Researcher: What stands out on this target's surface is a methionine in an exposed loop, a greasy side chain with several acidic residues nearby. What is the protein, and what is the starting point?

Modeller: It is an OsmC family peroxiredoxin from Actinomycetes, a relative of enzymes that break down peroxides. The binder is an antibody Fv, with one heavy-chain and one light-chain variable domain. Both proteins are numbered sequentially along each chain shown.

Target sequence: MSVKPLKVTVTGTSESPTKLAVSVRDFSFVIDEPAMFGGEDAGPNPVEYALASLAGCMNVVIHLVAKEQGVDLRSLRLTVQGELDPSRLMALPTENRAGFEGIELIAEFDSDASTEDLDEVLRLAGLRCPVSDNLGNATPVVVRLAAPAELEETLAAV

Starting heavy-chain and light-chain sequences: VH: QVQLEQSGAEVKKPGSSVKVSCKASGPISRSSHISWVRQAPGQGLEWMGRIDPKNGEANYAQKFQGRVTFTADKSTATSYMELRSLKSEDTAVYYCARTEKYEDLYVMLVWGLGTTVTVSS VL: DIVMTQSPLSLPVIPGEPASISCRSSQSLLKGKTTNYLDWYLQKPGQSPQLLIYLAALRFSGVPDRFSGSGSGTDFTLTISRVEAEDVGVYYCLQNLPNYPDTFGGGTKLEIK

Co-folded model of the target and the binder:
Amino acid sequence: MSVKPLKVTVTGTSESPTKLAVSVRDFSFVIDEPAMFGGEDAGPNPVEYALASLAGCMNVVIHLVAKEQGVDLRSLRLTVQGELDPSRLMALPTENRAGFEGIELIAEFDSDASTEDLDEVLRLAGLRCPVSDNLGNATPVVVRLAAPAELEETLAAV
Amino acid sequence: QVQLEQSGAEVKKPGSSVKVSCKASGPISRSSHISWVRQAPGQGLEWMGRIDPKNGEANYAQKFQGRVTFTADKSTATSYMELRSLKSEDTAVYYCARTEKYEDLYVMLVWGLGTTVTVSS
Amino acid sequence: DIVMTQSPLSLPVIPGEPASISCRSSQSLLKGKTTNYLDWYLQKPGQSPQLLIYLAALRFSGVPDRFSGSGSGTDFTLTISRVEAEDVGVYYCLQNLPNYPDTFGGGTKLEIK
């Protein structure tokens, strides 16, 4: 028996220079910018969604690992934060990279487990989490124009 | 986008109070706050404080602590600044400003036209 | 309170020439590695103040690119690369460092010679 790759597809339609209407499966949501960044504040911004994806993925993997390790979690609260220099984005002089300098995830557990056991759950979860892996390691990102055949499929569906 | 409509000019006697209104028109962001800034004749800008209209929590500059109260009425999109025990030194133009919050940053993006308060005997 | 000192108090300029306005704070406005809590405002004659620059260097939407902010820590500069007649007014810096009351500089009046 072979394991098939899981394909994940997200589509977005621009509604303004900052606002993107996103569809995934039967879900829809908006990515935007706050007003001070020139947006309409109609949803969280792109870097907030990047951090939120890490929080969401780690929540899943922490619970999986905790169950495997026999650790009972009554509740879990996650805080994810990072600092970035917007200068490169704004075409201002900088020696800093465009992205976060680093990202920190802070877990608050309600559990009778020891600190050592909870640290081990976090360590194993970080190793198994797909989003943590993508953010902590280089992942090839290919950016291209749609091919003519792909454009024809989109037009036929309208 | 959002415009701020302030109440009209006031002439007050020393020892009295004044209450200035600031009504927002148009869409209001979830992160919006209202700041209050005054400017005495021929002088610079002086920050008085800010309020979160969603929960009524306010922060005041030390100079005004105990003399000023900010309030907000969400149903009318109107915020208020009340300054008590007026002195001639309180003669100024009083501005409200729509303030956007992002993390711990507060930025005054849109300003009202100002309300002139004159304190004289 | 954090004291903000602007210079010069008055700045006469010739249209088309550059201008620079200095702002110094009594303590560092830098938090973390990159975030300077310093904004710039312009008050044109007879008008309310308007935002120009936030976080020391970021232009607010609609502000012409002839306006730029620079500096870090305690020393900040607003630069106008080519002054136009509509740029006349009083320029204020503002610090908004977390956990401190906001404070304005004393203002710099930009005038046409």

Researcher: So the methionine is the target's M36. What surrounds it in the starting complex?

Modeller: Heavy-chain CDR-H3 covers it with Y102, L105, V107 and L109, and light-chain Y54 touches it from the other chain. To one side lie the target's E40 and D41, near heavy-chain CDR-H1. To the other lie E83, L84 and D85, facing light-chain CDR-L1. The structures and the binding effects are all computed estimates, and only experiments could confirm them.

Researcher: Start with heavy-chain Y102T, in CDR-H3. Is this candidate predicted to lose affinity for the target?

Modeller: Yes, a large loss of affinity is predicted, so the parent sequence stays as it is. Y102 lies against the target's P34, M36, F37 and E48, and hydrogen-bonds to N45 and E48. The model cannot place T102 reliably, so its contacts are unknown. A likely reason is that threonine is too small to replace the broad aromatic ring.

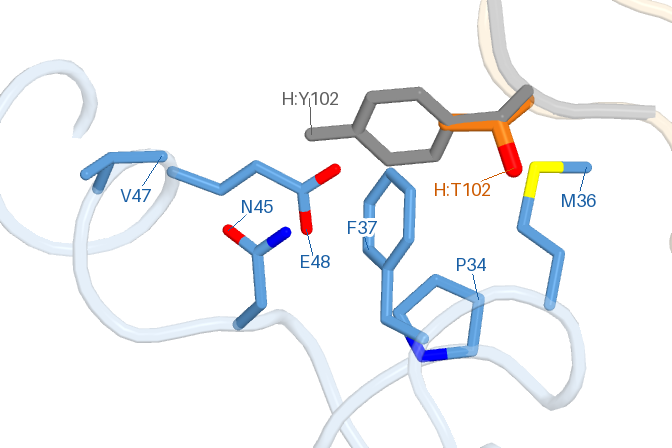
Heavy-chain Y102T, with the old side chain in gray, the new one in orange and the target's P34, M36, F37, N45, V47 and E48 in blue. The close-ups each come from a single predicted structure, whose polar contacts are dashed; a bond that most other predictions lack is treated as absent in the text.

Researcher: What is the predicted binding outcome of heavy-chain S29G, in CDR-H1?

Modeller: No meaningful shift is predicted, and the parent sequence keeps S29. That serine hydrogen-bonds to the target's D41, whereas G29, with no side chain, holds no lasting contact. The bond to D41 therefore seems to contribute little here.

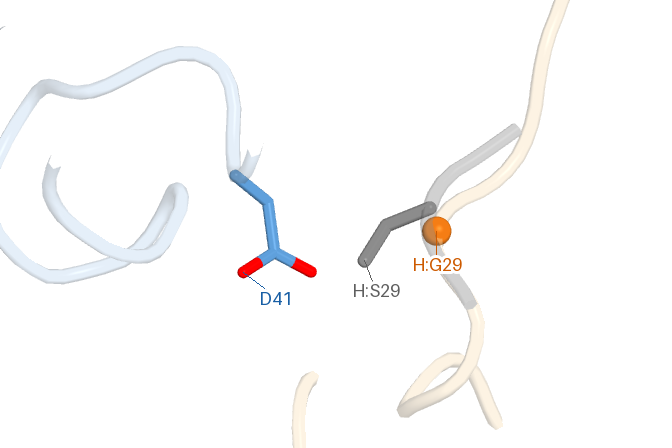
Heavy-chain S29G beside the target's D41.

Researcher: Now light-chain T34F, in CDR-L1. Does the binder become less sticky toward the target?

Modeller: No, it is predicted to become stickier, by a clear margin, so F34 enters the parent sequence. T34 makes two kinds of hydrogen bond to the target's E83, one through its backbone and one through its side chain, and it also touches D85. F34 keeps the backbone bond, gives up the side-chain bond, and spreads over E83, L84, D85, N96 and E101. The gain probably comes from the larger surface that the aromatic ring covers.

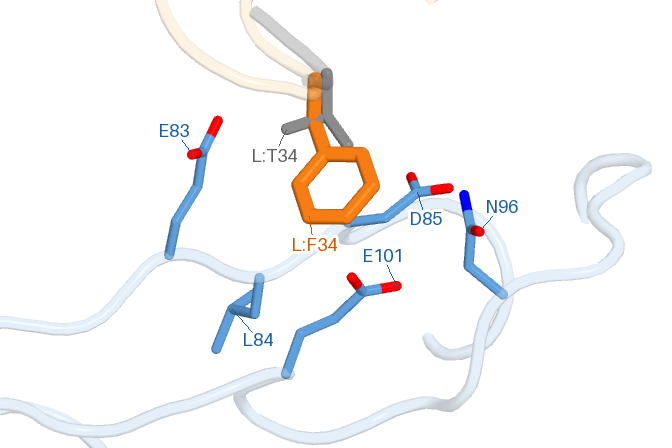
Light-chain T34F, with the target's E83, L84, D85, N96 and E101.

Researcher: The same position again, with light-chain F34V. Does that candidate lose affinity in the predictions?

Modeller: Yes, affinity is predicted to drop, and the parent sequence keeps F34. V34 still makes the backbone hydrogen bond to the target's E83 and still touches E83, L84, D85 and E101, but contact with N96 disappears. Valine is greasy too, so the shortfall is more likely one of size or aromatic character.

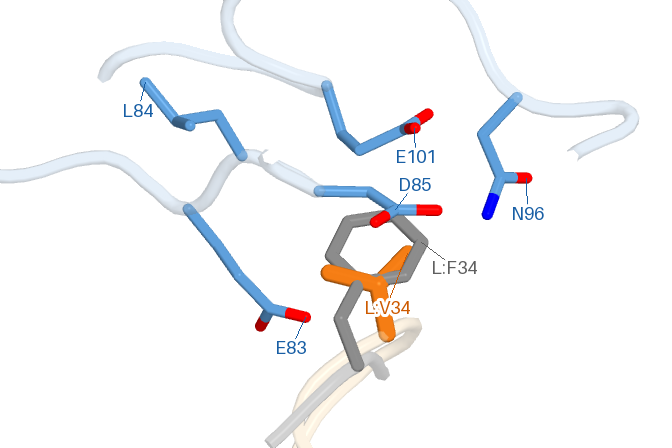
Light-chain F34V, with the target's E83, L84, D85, N96 and E101.

Researcher: Next, a pair of heavy-chain replacements: S29T in CDR-H1 and E100D in CDR-H3. What is the predicted binding outcome?

Modeller: A clear improvement is predicted, and both replacements join F34 in the parent sequence. At position 29, serine and threonine alike rest against the target's D41. At position 100, the glutamate touches A35 and sits near D41, which carries the same negative charge. D100 contacts both A35 and M36, and its side chain hydrogen-bonds to the backbone of each. The shorter acid may simply fit better there, but the two replacements arrive together, so the gain cannot be assigned to either one.

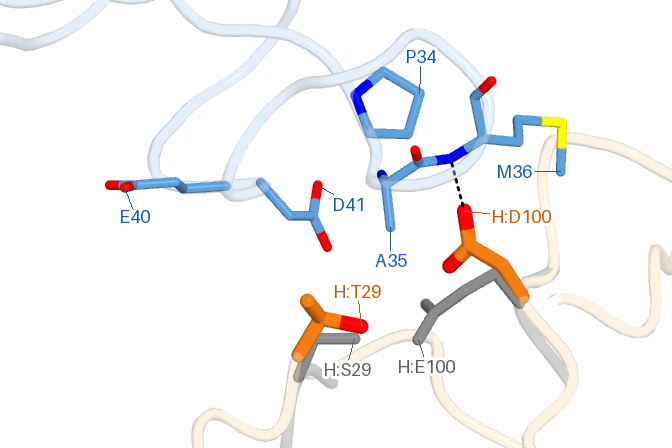
Heavy-chain S29T and E100D, with the target's P34, A35, M36, E40 and D41.

Researcher: Another pair, this time across the chains: heavy-chain Y102N and light-chain F34K. Is the binder predicted to become less sticky?

Modeller: Yes, much less sticky, according to the prediction, so neither replacement is kept. Y102 gives up its place against the target's P34, M36, F37 and E48, along with its hydrogen bonds to N45 and E48. F34 gives up its spread across E83, L84, D85, N96 and E101. Neither N102 nor K34 can be placed with confidence. Asparagine is polar but lacks tyrosine's ring, which fits the earlier large loss with Y102T. How much K34 adds to the damage is unclear, even though its positive charge might seem suited to acidic neighbors.

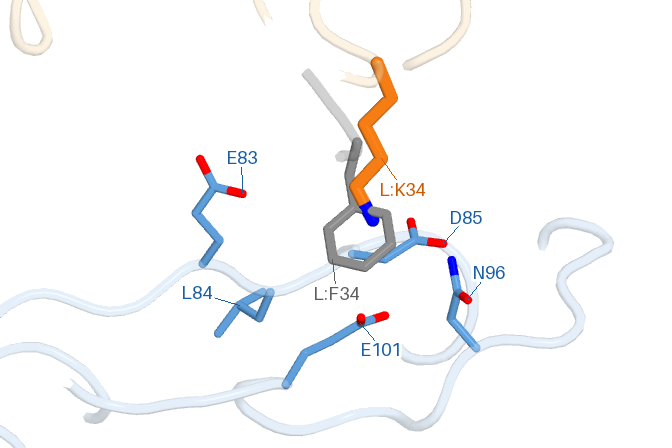
Light-chain F34K, with the target's E83, L84, D85, N96 and E101.

Researcher: Consider heavy-chain K101T, in CDR-H3, together with light-chain F34V. Is affinity predicted to fall?

Modeller: Yes, a clear loss is predicted, and the parent sequence keeps K101 and F34. Both K101 and T101 only brush the target's M36. V34 keeps its backbone hydrogen bond to E83 and its contact with E83 and D85, but no longer reaches L84, N96 or E101. The salt bridge between neighboring light-chain K33 and the target's E101 also disappears. F34V alone is already predicted to weaken binding, so it may explain this result, though K101T is not tested separately.

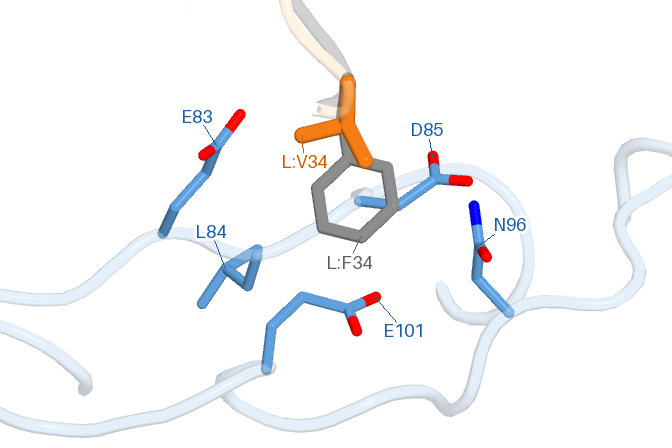
Light-chain F34V from the pair with heavy-chain K101T, with the target's E83, L84, D85, N96 and E101.

Researcher: What does the prediction give for heavy-chain R30P, in CDR-H1?

Modeller: No meaningful shift, so R30 stays in the parent sequence. Arginine and proline each make only slight contact with the target's D41. Arginine's positive charge could in principle attract that aspartate, but the contact is apparently too weak for its removal to matter.

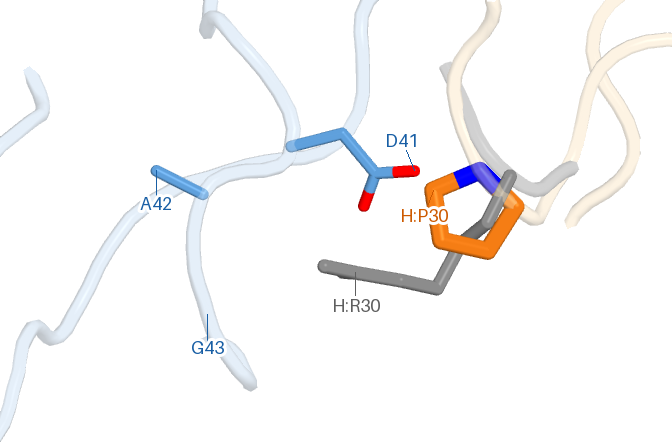
Heavy-chain R30P, with the target's D41, A42 and G43.

Researcher: Two light-chain replacements in CDR-L2: A57L and F60Y. Does this candidate become less sticky in the predictions?

Modeller: No, it is predicted to be about equally sticky, and the parent sequence is unchanged. A57 grazes the target's L92, and L57 grazes S87 as well. F60 and Y60 both lie at the margin of A35 and M36. The added bulk at 57 and the added hydroxyl at 60 create no substantial new contact, which fits the flat result.

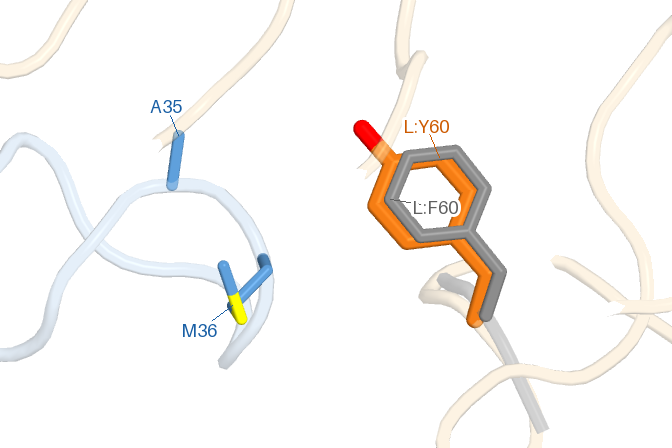
Light-chain F60Y from the pair with A57L, with the target's A35 and M36.

Researcher: And heavy-chain I28T, in CDR-H1: is it predicted to lose affinity?

Modeller: No, affinity is predicted to be preserved, and I28 remains in the parent sequence. Neither isoleucine nor threonine has a steady contact with the target. Trading a greasy side chain for a more polar one probably matters little at a position that does not touch the partner.

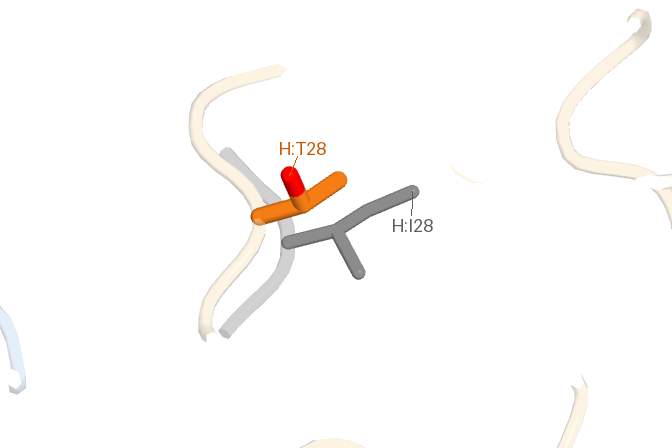
Heavy-chain I28T, with no target residue close enough to be drawn.

Researcher: What is the predicted outcome of light-chain Y54I, at a framework position?

Modeller: No meaningful shift, so the parent sequence keeps Y54. The tyrosine side chain hydrogen-bonds to the backbone of the target's M36 and lies against M36 and F37. I54 cannot make that bond but still covers both residues. Elsewhere, heavy-chain S31 loses its hydrogen bond to D41, and heavy-chain D100 loses its contacts with A35. Those losses would suggest weaker binding, so the contacts do not explain why the prediction holds steady.

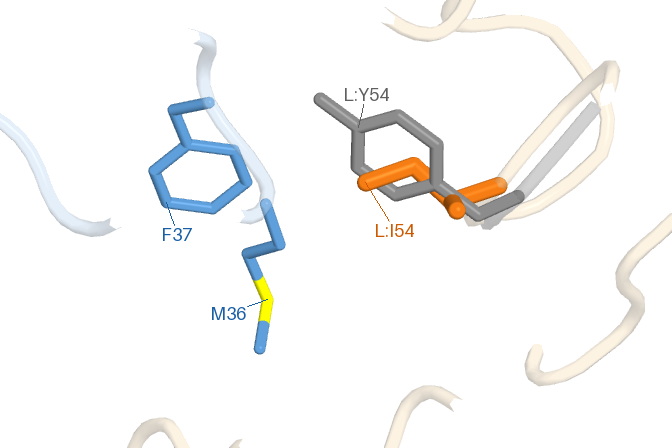
Light-chain Y54I, with the target's M36 and F37.

Researcher: Now light-chain F34I, in CDR-L1, with light-chain A57V, in CDR-L2. Is the binder predicted to be less sticky?

Modeller: Yes, clearly less sticky by prediction, and both replacements are dropped. I34 keeps the backbone hydrogen bond to the target's E83 and touches E83, L84 and D85, but no longer reaches N96 or E101. Light-chain K33 also loses its salt bridge with E101. Meanwhile V57 settles against L92, which A57 only grazes. That extra contact does not rescue the candidate. Isoleucine's lack of an aromatic ring is a plausible cause, although the pair does not separate the two effects.

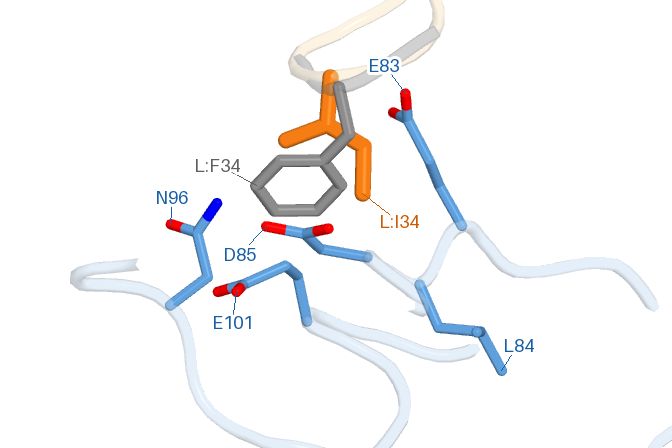
Light-chain F34I from the pair with A57V, with the target's E83, L84, D85, N96 and E101.

Researcher: Back to CDR-H1 with heavy-chain R30Q. Does it lose affinity in the predictions?

Modeller: No, affinity is predicted to be preserved, and the parent sequence keeps R30. Q30, like R30, makes only marginal contact with the target's D41. Glutamine is polar but uncharged, so a positive charge does not appear to be needed here.

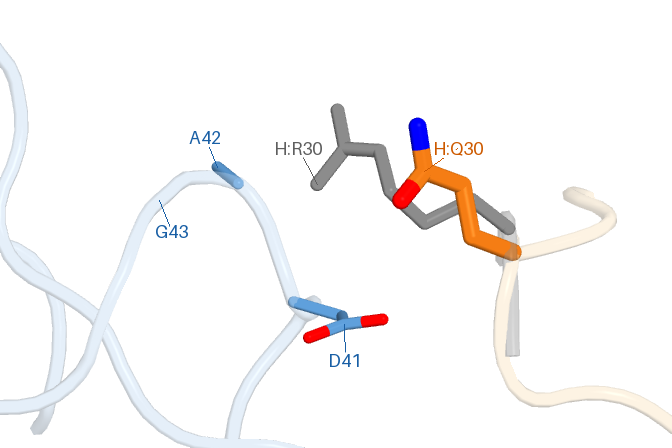
Heavy-chain R30Q, with the target's D41, A42 and G43.

Researcher: What about heavy-chain V107Y, in CDR-H3?

Modeller: A large reduction in binding is predicted, and V107 stays. Valine and tyrosine both touch the target's M36, so the direct contact survives. What goes is the set of contacts around heavy-chain D100: its hydrogen bonds to the backbone of A35 and M36, and its packing against A35. The much bulkier tyrosine may crowd the loop and push D100 out of place.

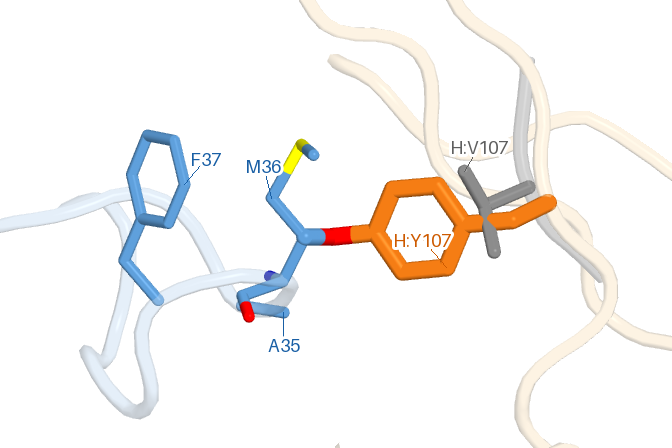
Heavy-chain V107Y, with the target's A35, M36 and F37.

Researcher: Which design ranks best overall?

Modeller: The parent sequence as it now stands, with light-chain T34F and heavy-chain S29T and E100D. It is predicted to bind far better than the starting design, and its modelled interface carries moderate confidence.

Final heavy-chain and light-chain sequences: VH: QVQLEQSGAEVKKPGSSVKVSCKASGPITRSSHISWVRQAPGQGLEWMGRIDPKNGEANYAQKFQGRVTFTADKSTATSYMELRSLKSEDTAVYYCARTDKYEDLYVMLVWGLGTTVTVSS VL: DIVMTQSPLSLPVIPGEPASISCRSSQSLLKGKFTNYLDWYLQKPGQSPQLLIYLAALRFSGVPDRFSGSGSGTDFTLTISRVEAEDVGVYYCLQNLPNYPDTFGGGTKLEIK

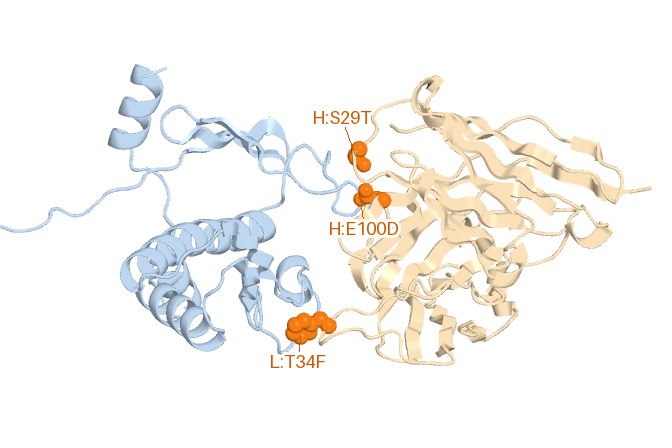
The whole final complex, with the target in pale blue, the binder in pale orange and the side chains that differ from the start as orange spheres.

Researcher: What does this target want from a binder?

Modeller: The predictions favor a large aromatic side chain at two positions. At heavy-chain 102, tyrosine covers the target's P34, M36 and F37 while hydrogen-bonding to N45 and E48. Threonine there is predicted to cost a great deal, and asparagine appears in a pair that fares just as badly. At light-chain 34, phenylalanine spans E83 to E101. Threonine and valine are each predicted to be weaker, and isoleucine and lysine appear only in losing pairs.

Around M36, the predictions favor a compact, greasy side chain at heavy-chain 107 and warn against tyrosine. L105 and L109 also cover M36, but no replacement tests them. At heavy-chain 100, a short acid that can hydrogen-bond to the backbone of A35 and M36 looks favorable, with the caution that E100D is only seen alongside S29T.

Researcher: And where is there freedom?

Modeller: Heavy-chain 28 and 30 tolerate every replacement tried, and S29G is neutral too. Light-chain 54 accepts isoleucine, so its hydrogen bond looks dispensable. Light-chain A57L and F60Y are neutral as a pair. The broader lesson is to spend effort where a side chain is well buried against the target, and to expect little from positions that only graze it.